Researcher: Which surface does this minibinder cover on its target, a redoxin domain-containing protein?

Target: MVSGTPQSSYIVVDGISLPLNRTPPTPGAVVVGPQRGPRVVLTMPTFDGYDPLPAQSFSEAAEVSSQSWLCLAVSLDYPPIREAWGETAGWLAPAVDFADFKEQFGVFAPRLGLLVPALFVIDTSDRLLYCEVVNALDAKVDFNAAREVLLG

Starting binder: GDDEAADDEDVRAHAGSPAYREIKEEQLRYIRALKRRVEEKMARLARSNSSDSSEDQRILEFQMRMLNKRERRSIRILRLIAELEEADQ

Modeller: It covers mostly loops and strands. Binder helix 2 lies against the target's Tyr78 and Ile81. Helix 3 crosses the target's hydrophobic Val13, Ile16, Leu18 and Leu137 and pairs with the charged Asp14, Asp48, Asp77 and Arg111. All structures and outcomes here are computed, and none is confirmed by experiment.

Researcher: What does Ile31→Leu do in binder helix 2?

Modeller: Expected affinity is about the same, so the starting design remains the incumbent, the best so far. Isoleucine only grazes target Asp48 and leucine makes no lasting contact, so little seems to be at stake.

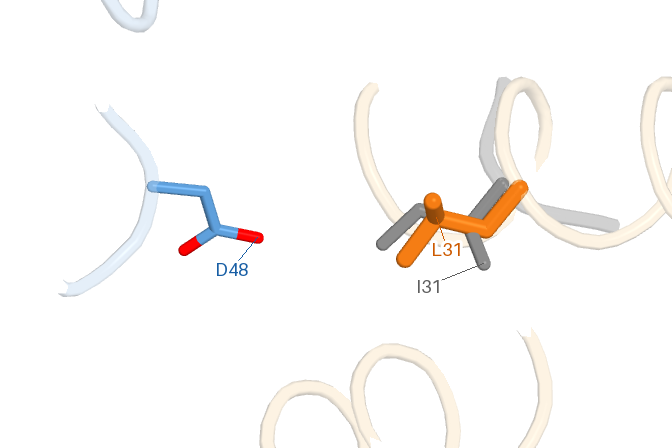
Ile31→Leu near target Asp48, with the old side chain gray, the new one orange and target residues blue. Each close-up shows one of several predicted models, with close polar atoms joined by dashes; the discussion ignores those that don't recur across predictions.

Researcher: How about Glu26→Gln in helix 2, with Phe62→Trp and Arg65→Lys in helix 3?

Modeller: This mutant is expected to reduce affinity sharply. In the incumbent, Glu26 hydrogen-bonds to target Tyr78, Phe62 rests on target Val13 and Leu137, and Arg65 pairs with target Asp14. The substitutions look conservative, but the mutant cannot be placed reliably, and none can be blamed individually.

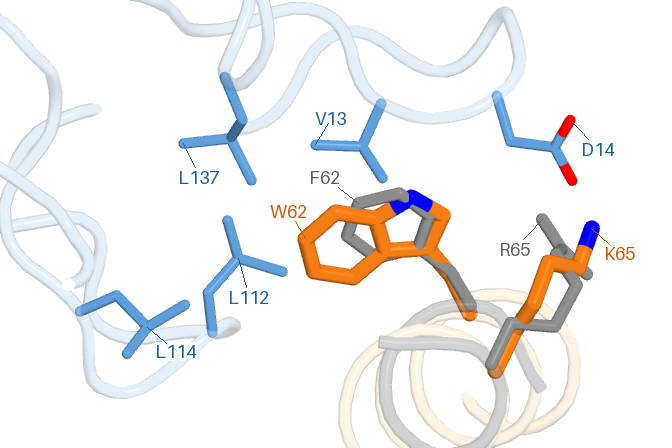
Phe62→Trp and Arg65→Lys with target Val13, Asp14, Leu112, Leu114 and Leu137.

Researcher: And Glu26→Lys, Glu55→Arg and Arg65→Gln?

Modeller: A large reduction in affinity is expected. Binder Glu55 normally forms a salt bridge with target Arg111, which arginine might repel, and glutamine at 65 has no charge to offer target Asp14. With no dependable bound structure, that remains inference.

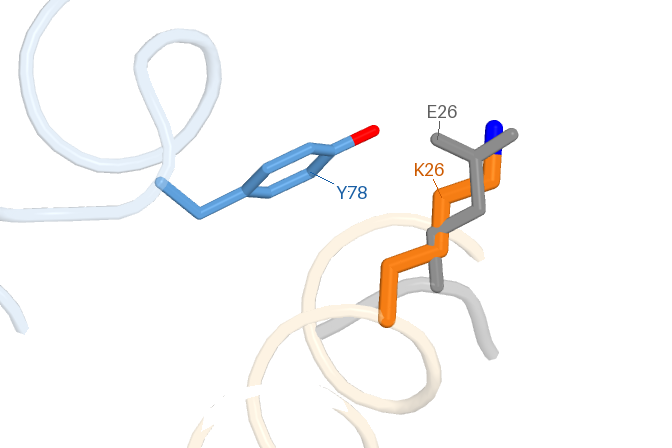
Glu26→Lys beside target Tyr78.

Researcher: What about Glu26→Trp alone?

Modeller: It is expected to reduce affinity greatly. Tryptophan still lies against target Tyr78 but loses glutamate's hydrogen bond. That bond may not be the whole explanation, since the added bulk or missing charge could also matter.

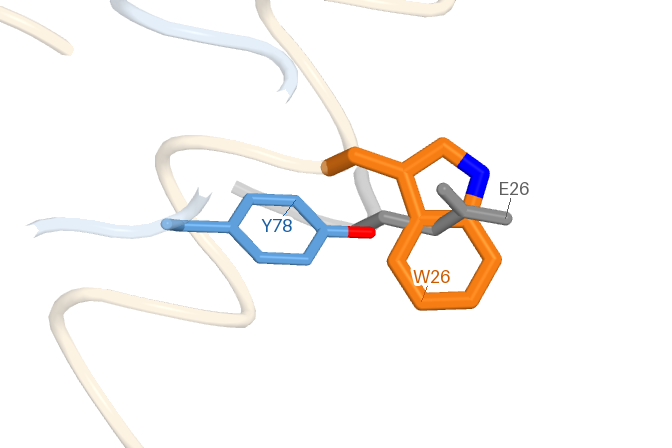
Glu26→Trp beside target Tyr78.

Researcher: What follows from Arg58→Glu, Arg70→Gln and Arg73→Glu, all in helix 3?

Modeller: Predicted affinity falls steeply, and the binding arrangement becomes uncertain. In the incumbent, Arg58 hydrogen-bonds to the backbone of target Asp14, Arg70 pairs with target Asp48 and Asp77, and Arg73 also pairs with Asp48. Replacing positive charges with neutral or negative ones probably suits this acidic surface poorly.

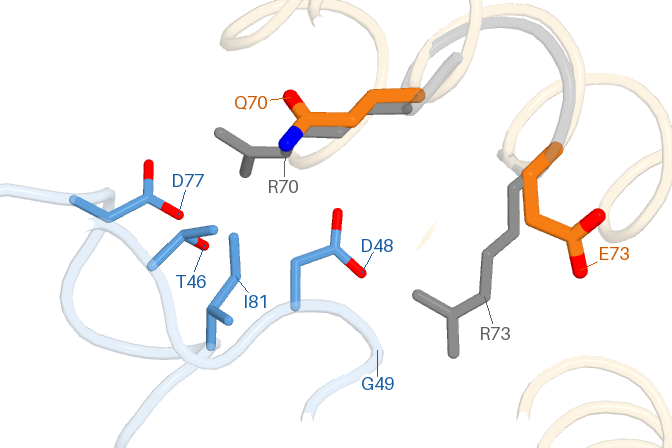
Arg70→Gln and Arg73→Glu overlaid on the incumbent's pose, with target Thr46, Asp48 and Asp77.

Researcher: How does Glu55→Pro fare?

Modeller: It is expected to reduce affinity. Glutamate leans on target Ile16 and bridges to target Arg111, whereas proline loses the bridge and only brushes Ile16. Lacking a backbone amide hydrogen, proline may also disturb helix 3.

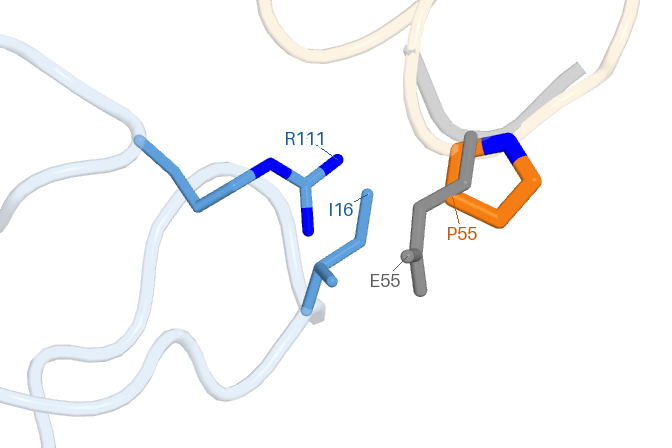
Glu55→Pro with target Ile16 and Arg111.

Researcher: Suppose the substitutions are Glu26→Asn, Tyr30→Leu and Arg73→Tyr.

Modeller: Together they are expected to reduce affinity severely. The incumbent's Glu26 and Tyr30 both sit against target Tyr78, while Arg73 pairs with target Asp48. Contacts on both helices are therefore at risk, but the mutant's placement is too uncertain to say which survive.

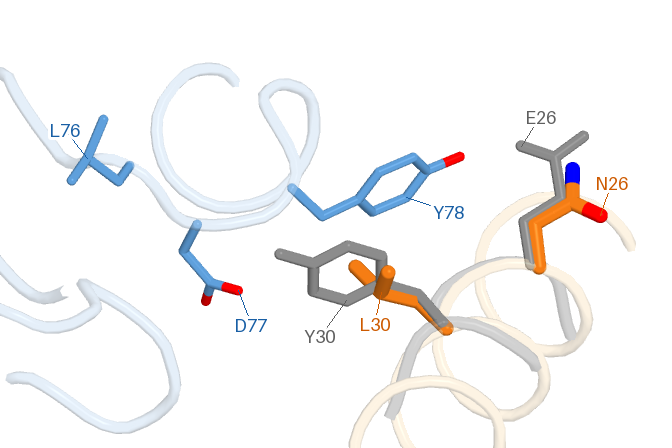
Tyr30→Leu and Glu26→Asn overlaid on the incumbent's pose, with target Leu76, Asp77 and Tyr78.

Researcher: What of Tyr30→His, Asp56→Gln and Ile59→Asp?

Modeller: Expected affinity is far lower, and no trustworthy complex emerges. Beyond Tyr30's contact with target Tyr78, the incumbent has Asp56 bridging to target Arg111 and Ile59 against target Leu18. A charge beside that leucine could be costly, although its effect is not isolated.

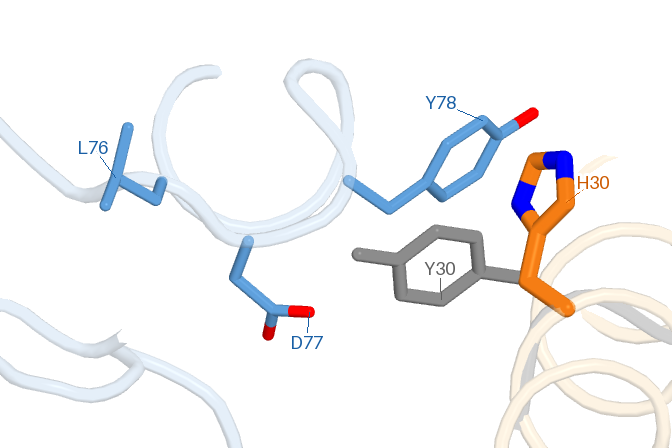
Tyr30→His overlaid on the incumbent's pose, with target Leu76, Asp77 and Tyr78.

Researcher: And Gln27→Asn in helix 2?

Modeller: This substitution is expected to enhance affinity, and the mutant becomes the incumbent. Glutamine lies against target Tyr78 and Ile81. Asparagine, a methylene shorter, gives up Tyr78, keeps Ile81 and hydrogen-bonds to target Asp48. Elsewhere, binder Ile23 meets target Pro80, binder Tyr30 bonds to the backbone of target Leu76, and binder Gln63 settles against target Leu112. The shorter amide may let the binder seat more snugly.

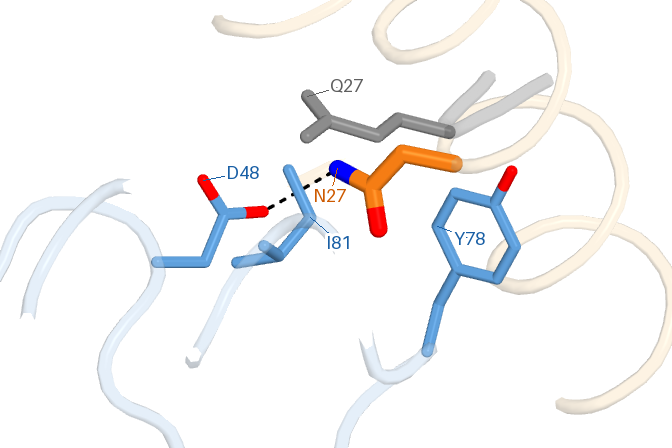
Gln27→Asn with target Asp48, Tyr78 and Ile81.

Researcher: With Asn27 in place, what do Glu55→Asp, Arg58→Phe and Arg70→Leu do?

Modeller: They are expected to reduce affinity heavily. Phenylalanine cannot supply Arg58's hydrogen bond to the target backbone, nor leucine Arg70's salt bridges to target Asp48 and Asp77, and aspartate has less reach toward target Arg111. These are only plausible causes, as the mutant has no reliable placement.

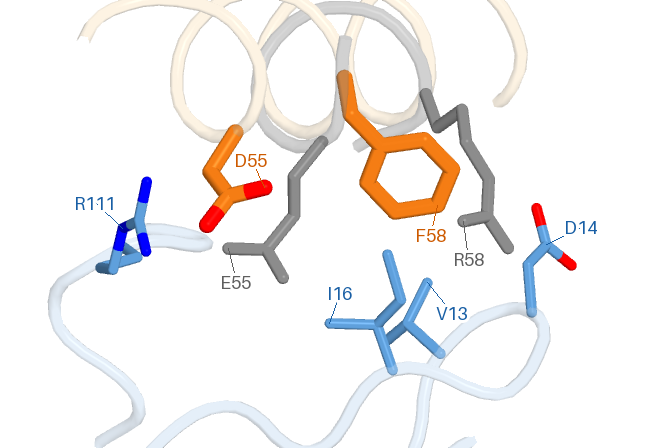
Arg58→Phe and Glu55→Asp with target Val13, Asp14, Ile16 and Arg111.

Researcher: What happens with Lys24→Arg in helix 2?

Modeller: Predicted affinity is essentially unchanged, and the incumbent stays. Lysine skims target Ile81, while arginine forms a salt bridge with target Asp48. The contacts do not explain why that brings no benefit.

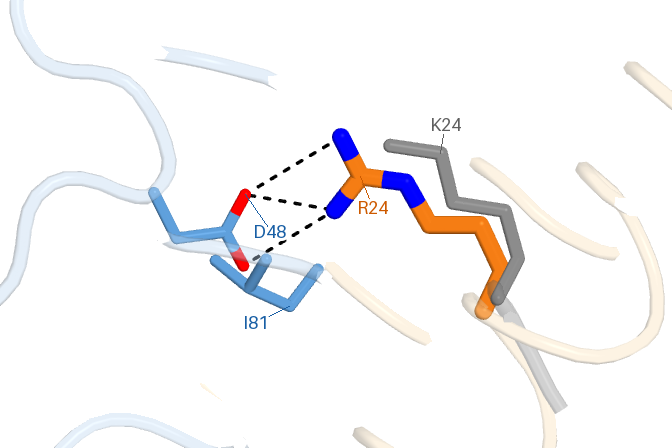
Lys24→Arg with target Asp48 and Ile81.

Researcher: How about Ile23→Phe in helix 2, with Arg58→His and Arg65→Tyr?

Modeller: The combination is expected to reduce affinity. Phe23 keeps target Pro80 and adds Ile81 and Ala84, while binder Tyr30 shifts its hydrogen bond from the backbone of target Leu76 to that of Tyr78. His58 keeps target Ile16 but loses the bond to the Asp14 backbone, and Tyr65 gives up the Asp14 salt bridge with no stable replacement. Those losses may outweigh the extra packing.

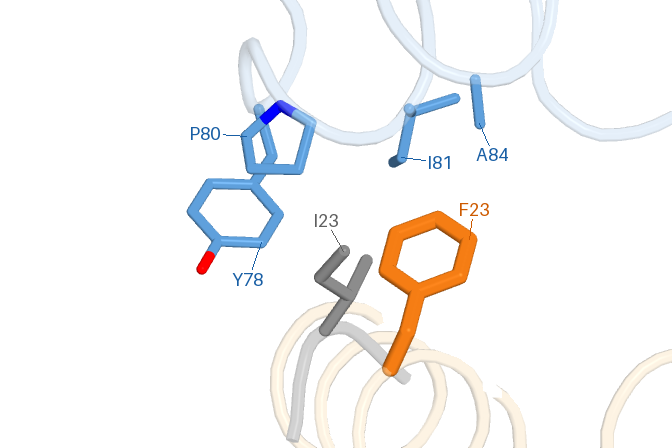
Ile23→Phe with target Tyr78, Pro80, Ile81 and Ala84.

Researcher: And Ser17→Asp in a binder loop, with Arg58→Gln and Met66→Phe in helix 3?

Modeller: Enhanced affinity is expected, so all three pass into the new incumbent. Phe66 rests on target Leu114, where methionine had no persistent contact. Gln58 keeps target Ile16 without arginine's backbone bond, and neither residue at 17 steadily engages the target. Binder Phe62 gains target Leu112, and binder Arg73 adds packing against target Asp48 as Arg70 loses its bridge there. Fuller hydrophobic coverage is a plausible reason, but no substitution can take the credit alone.

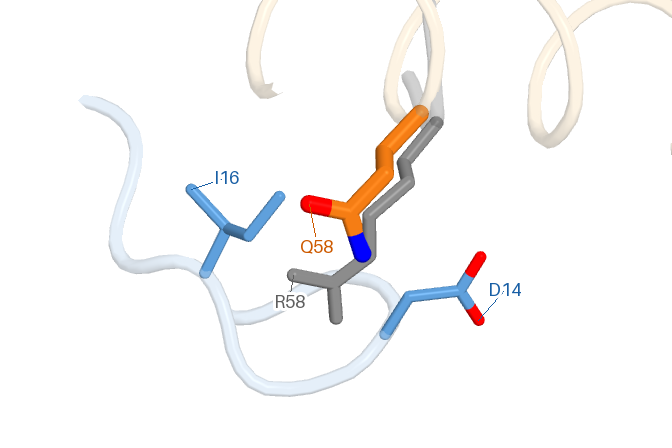
Arg58→Gln with target Asp14 and Ile16.

Researcher: What do Lys24→Arg, Glu61→Gln and Gln63→Leu do on that background?

Modeller: They leave expected affinity about level and are not kept. Arg24 again bridges to target Asp48, and position 61 in helix 3 has no lasting contact either way. Leu63 stays against target Leu112 but loses glutamine's bond to its backbone. The changes may cancel, or each may matter little.

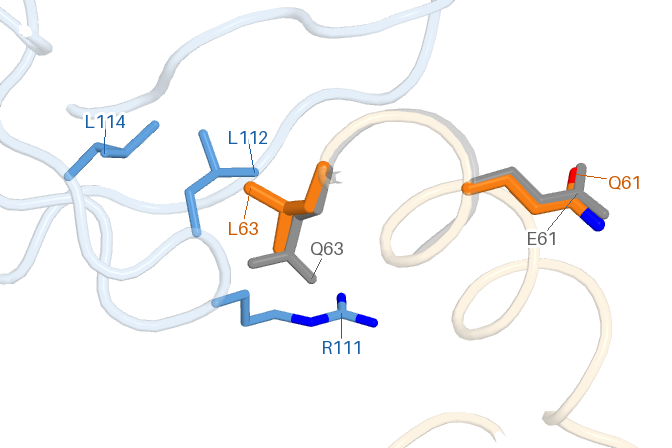
Gln63→Leu and Glu61→Gln with target Arg111, Leu112 and Leu114.

Researcher: And Lys24→Arg with Glu26→Asp and Tyr30→Leu?

Modeller: That mutant is expected to reduce affinity. Arg24 reaches target Asp48, Asp26 makes a hydrogen bond to target Tyr78 that Glu26 lacks in this incumbent, and binder Ile23 gains target Ile81. Leu30, however, keeps only Tyr78, losing tyrosine's contact with target Asp77 and its bond to the Leu76 backbone. That suggests the ring and hydroxyl matter, though Tyr30 is never changed alone.

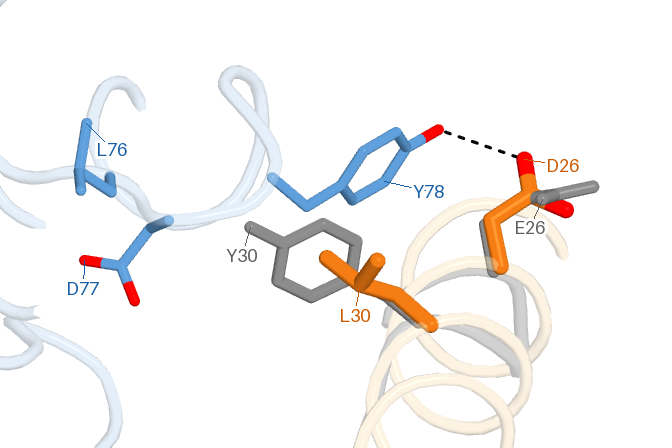
Tyr30→Leu and Glu26→Asp with target Leu76, Asp77 and Tyr78.

Researcher: Which design is best overall?

Modeller: The one carrying Ser17→Asp, Gln27→Asn, Arg58→Gln and Met66→Phe. Together they are expected to enhance affinity greatly over the start, and the interface is modelled with confidence.

Final binder: GDDEAADDEDVRAHAGDPAYREIKEENLRYIRALKRRVEEKMARLARSNSSDSSEDQQILEFQMRFLNKRERRSIRILRLIAELEEADQ

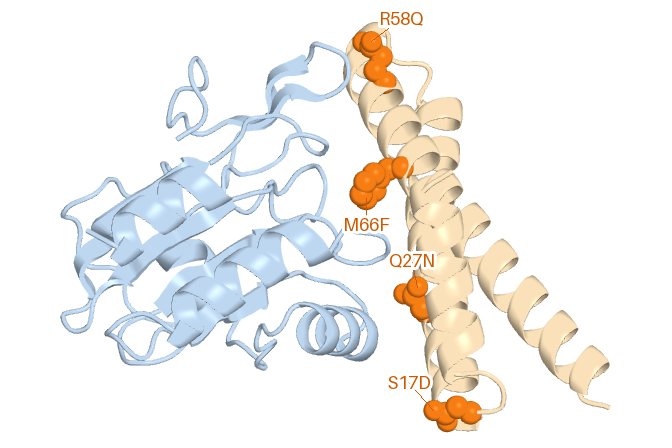
The final complex, with the target pale blue, the binder pale orange and side chains that differ from the start as orange spheres.

Researcher: So what does this target want from a binder?

Modeller: On helix 2, the predictions favor a short amide at 27, between target Asp48 and Ile81, the only gain traced to a single substitution. Around it, Ile23 covers target Pro80, Glu26 sits against target Tyr78, and Tyr30 offers its ring and hydroxyl to the target's Leu76–Tyr78 loop.

On helix 3, they favor hydrophobic side chains: Ile59 on target Leu18, Phe62 on target Val13, Leu112 and Leu137, and Phe66 on target Leu114. Complementary charges flank these, with acids at 55 and 56 for target Arg111, and arginines at 65, 70 and 73 for target Asp14, Asp77 and Asp48 respectively. Neutral glutamines serve at 58 and 63.

The predictions argue against tryptophan at 26, proline at 55, and combinations that strip or reverse those charges or replace Tyr30. An added contact need not enhance predicted affinity, as Arg24 shows.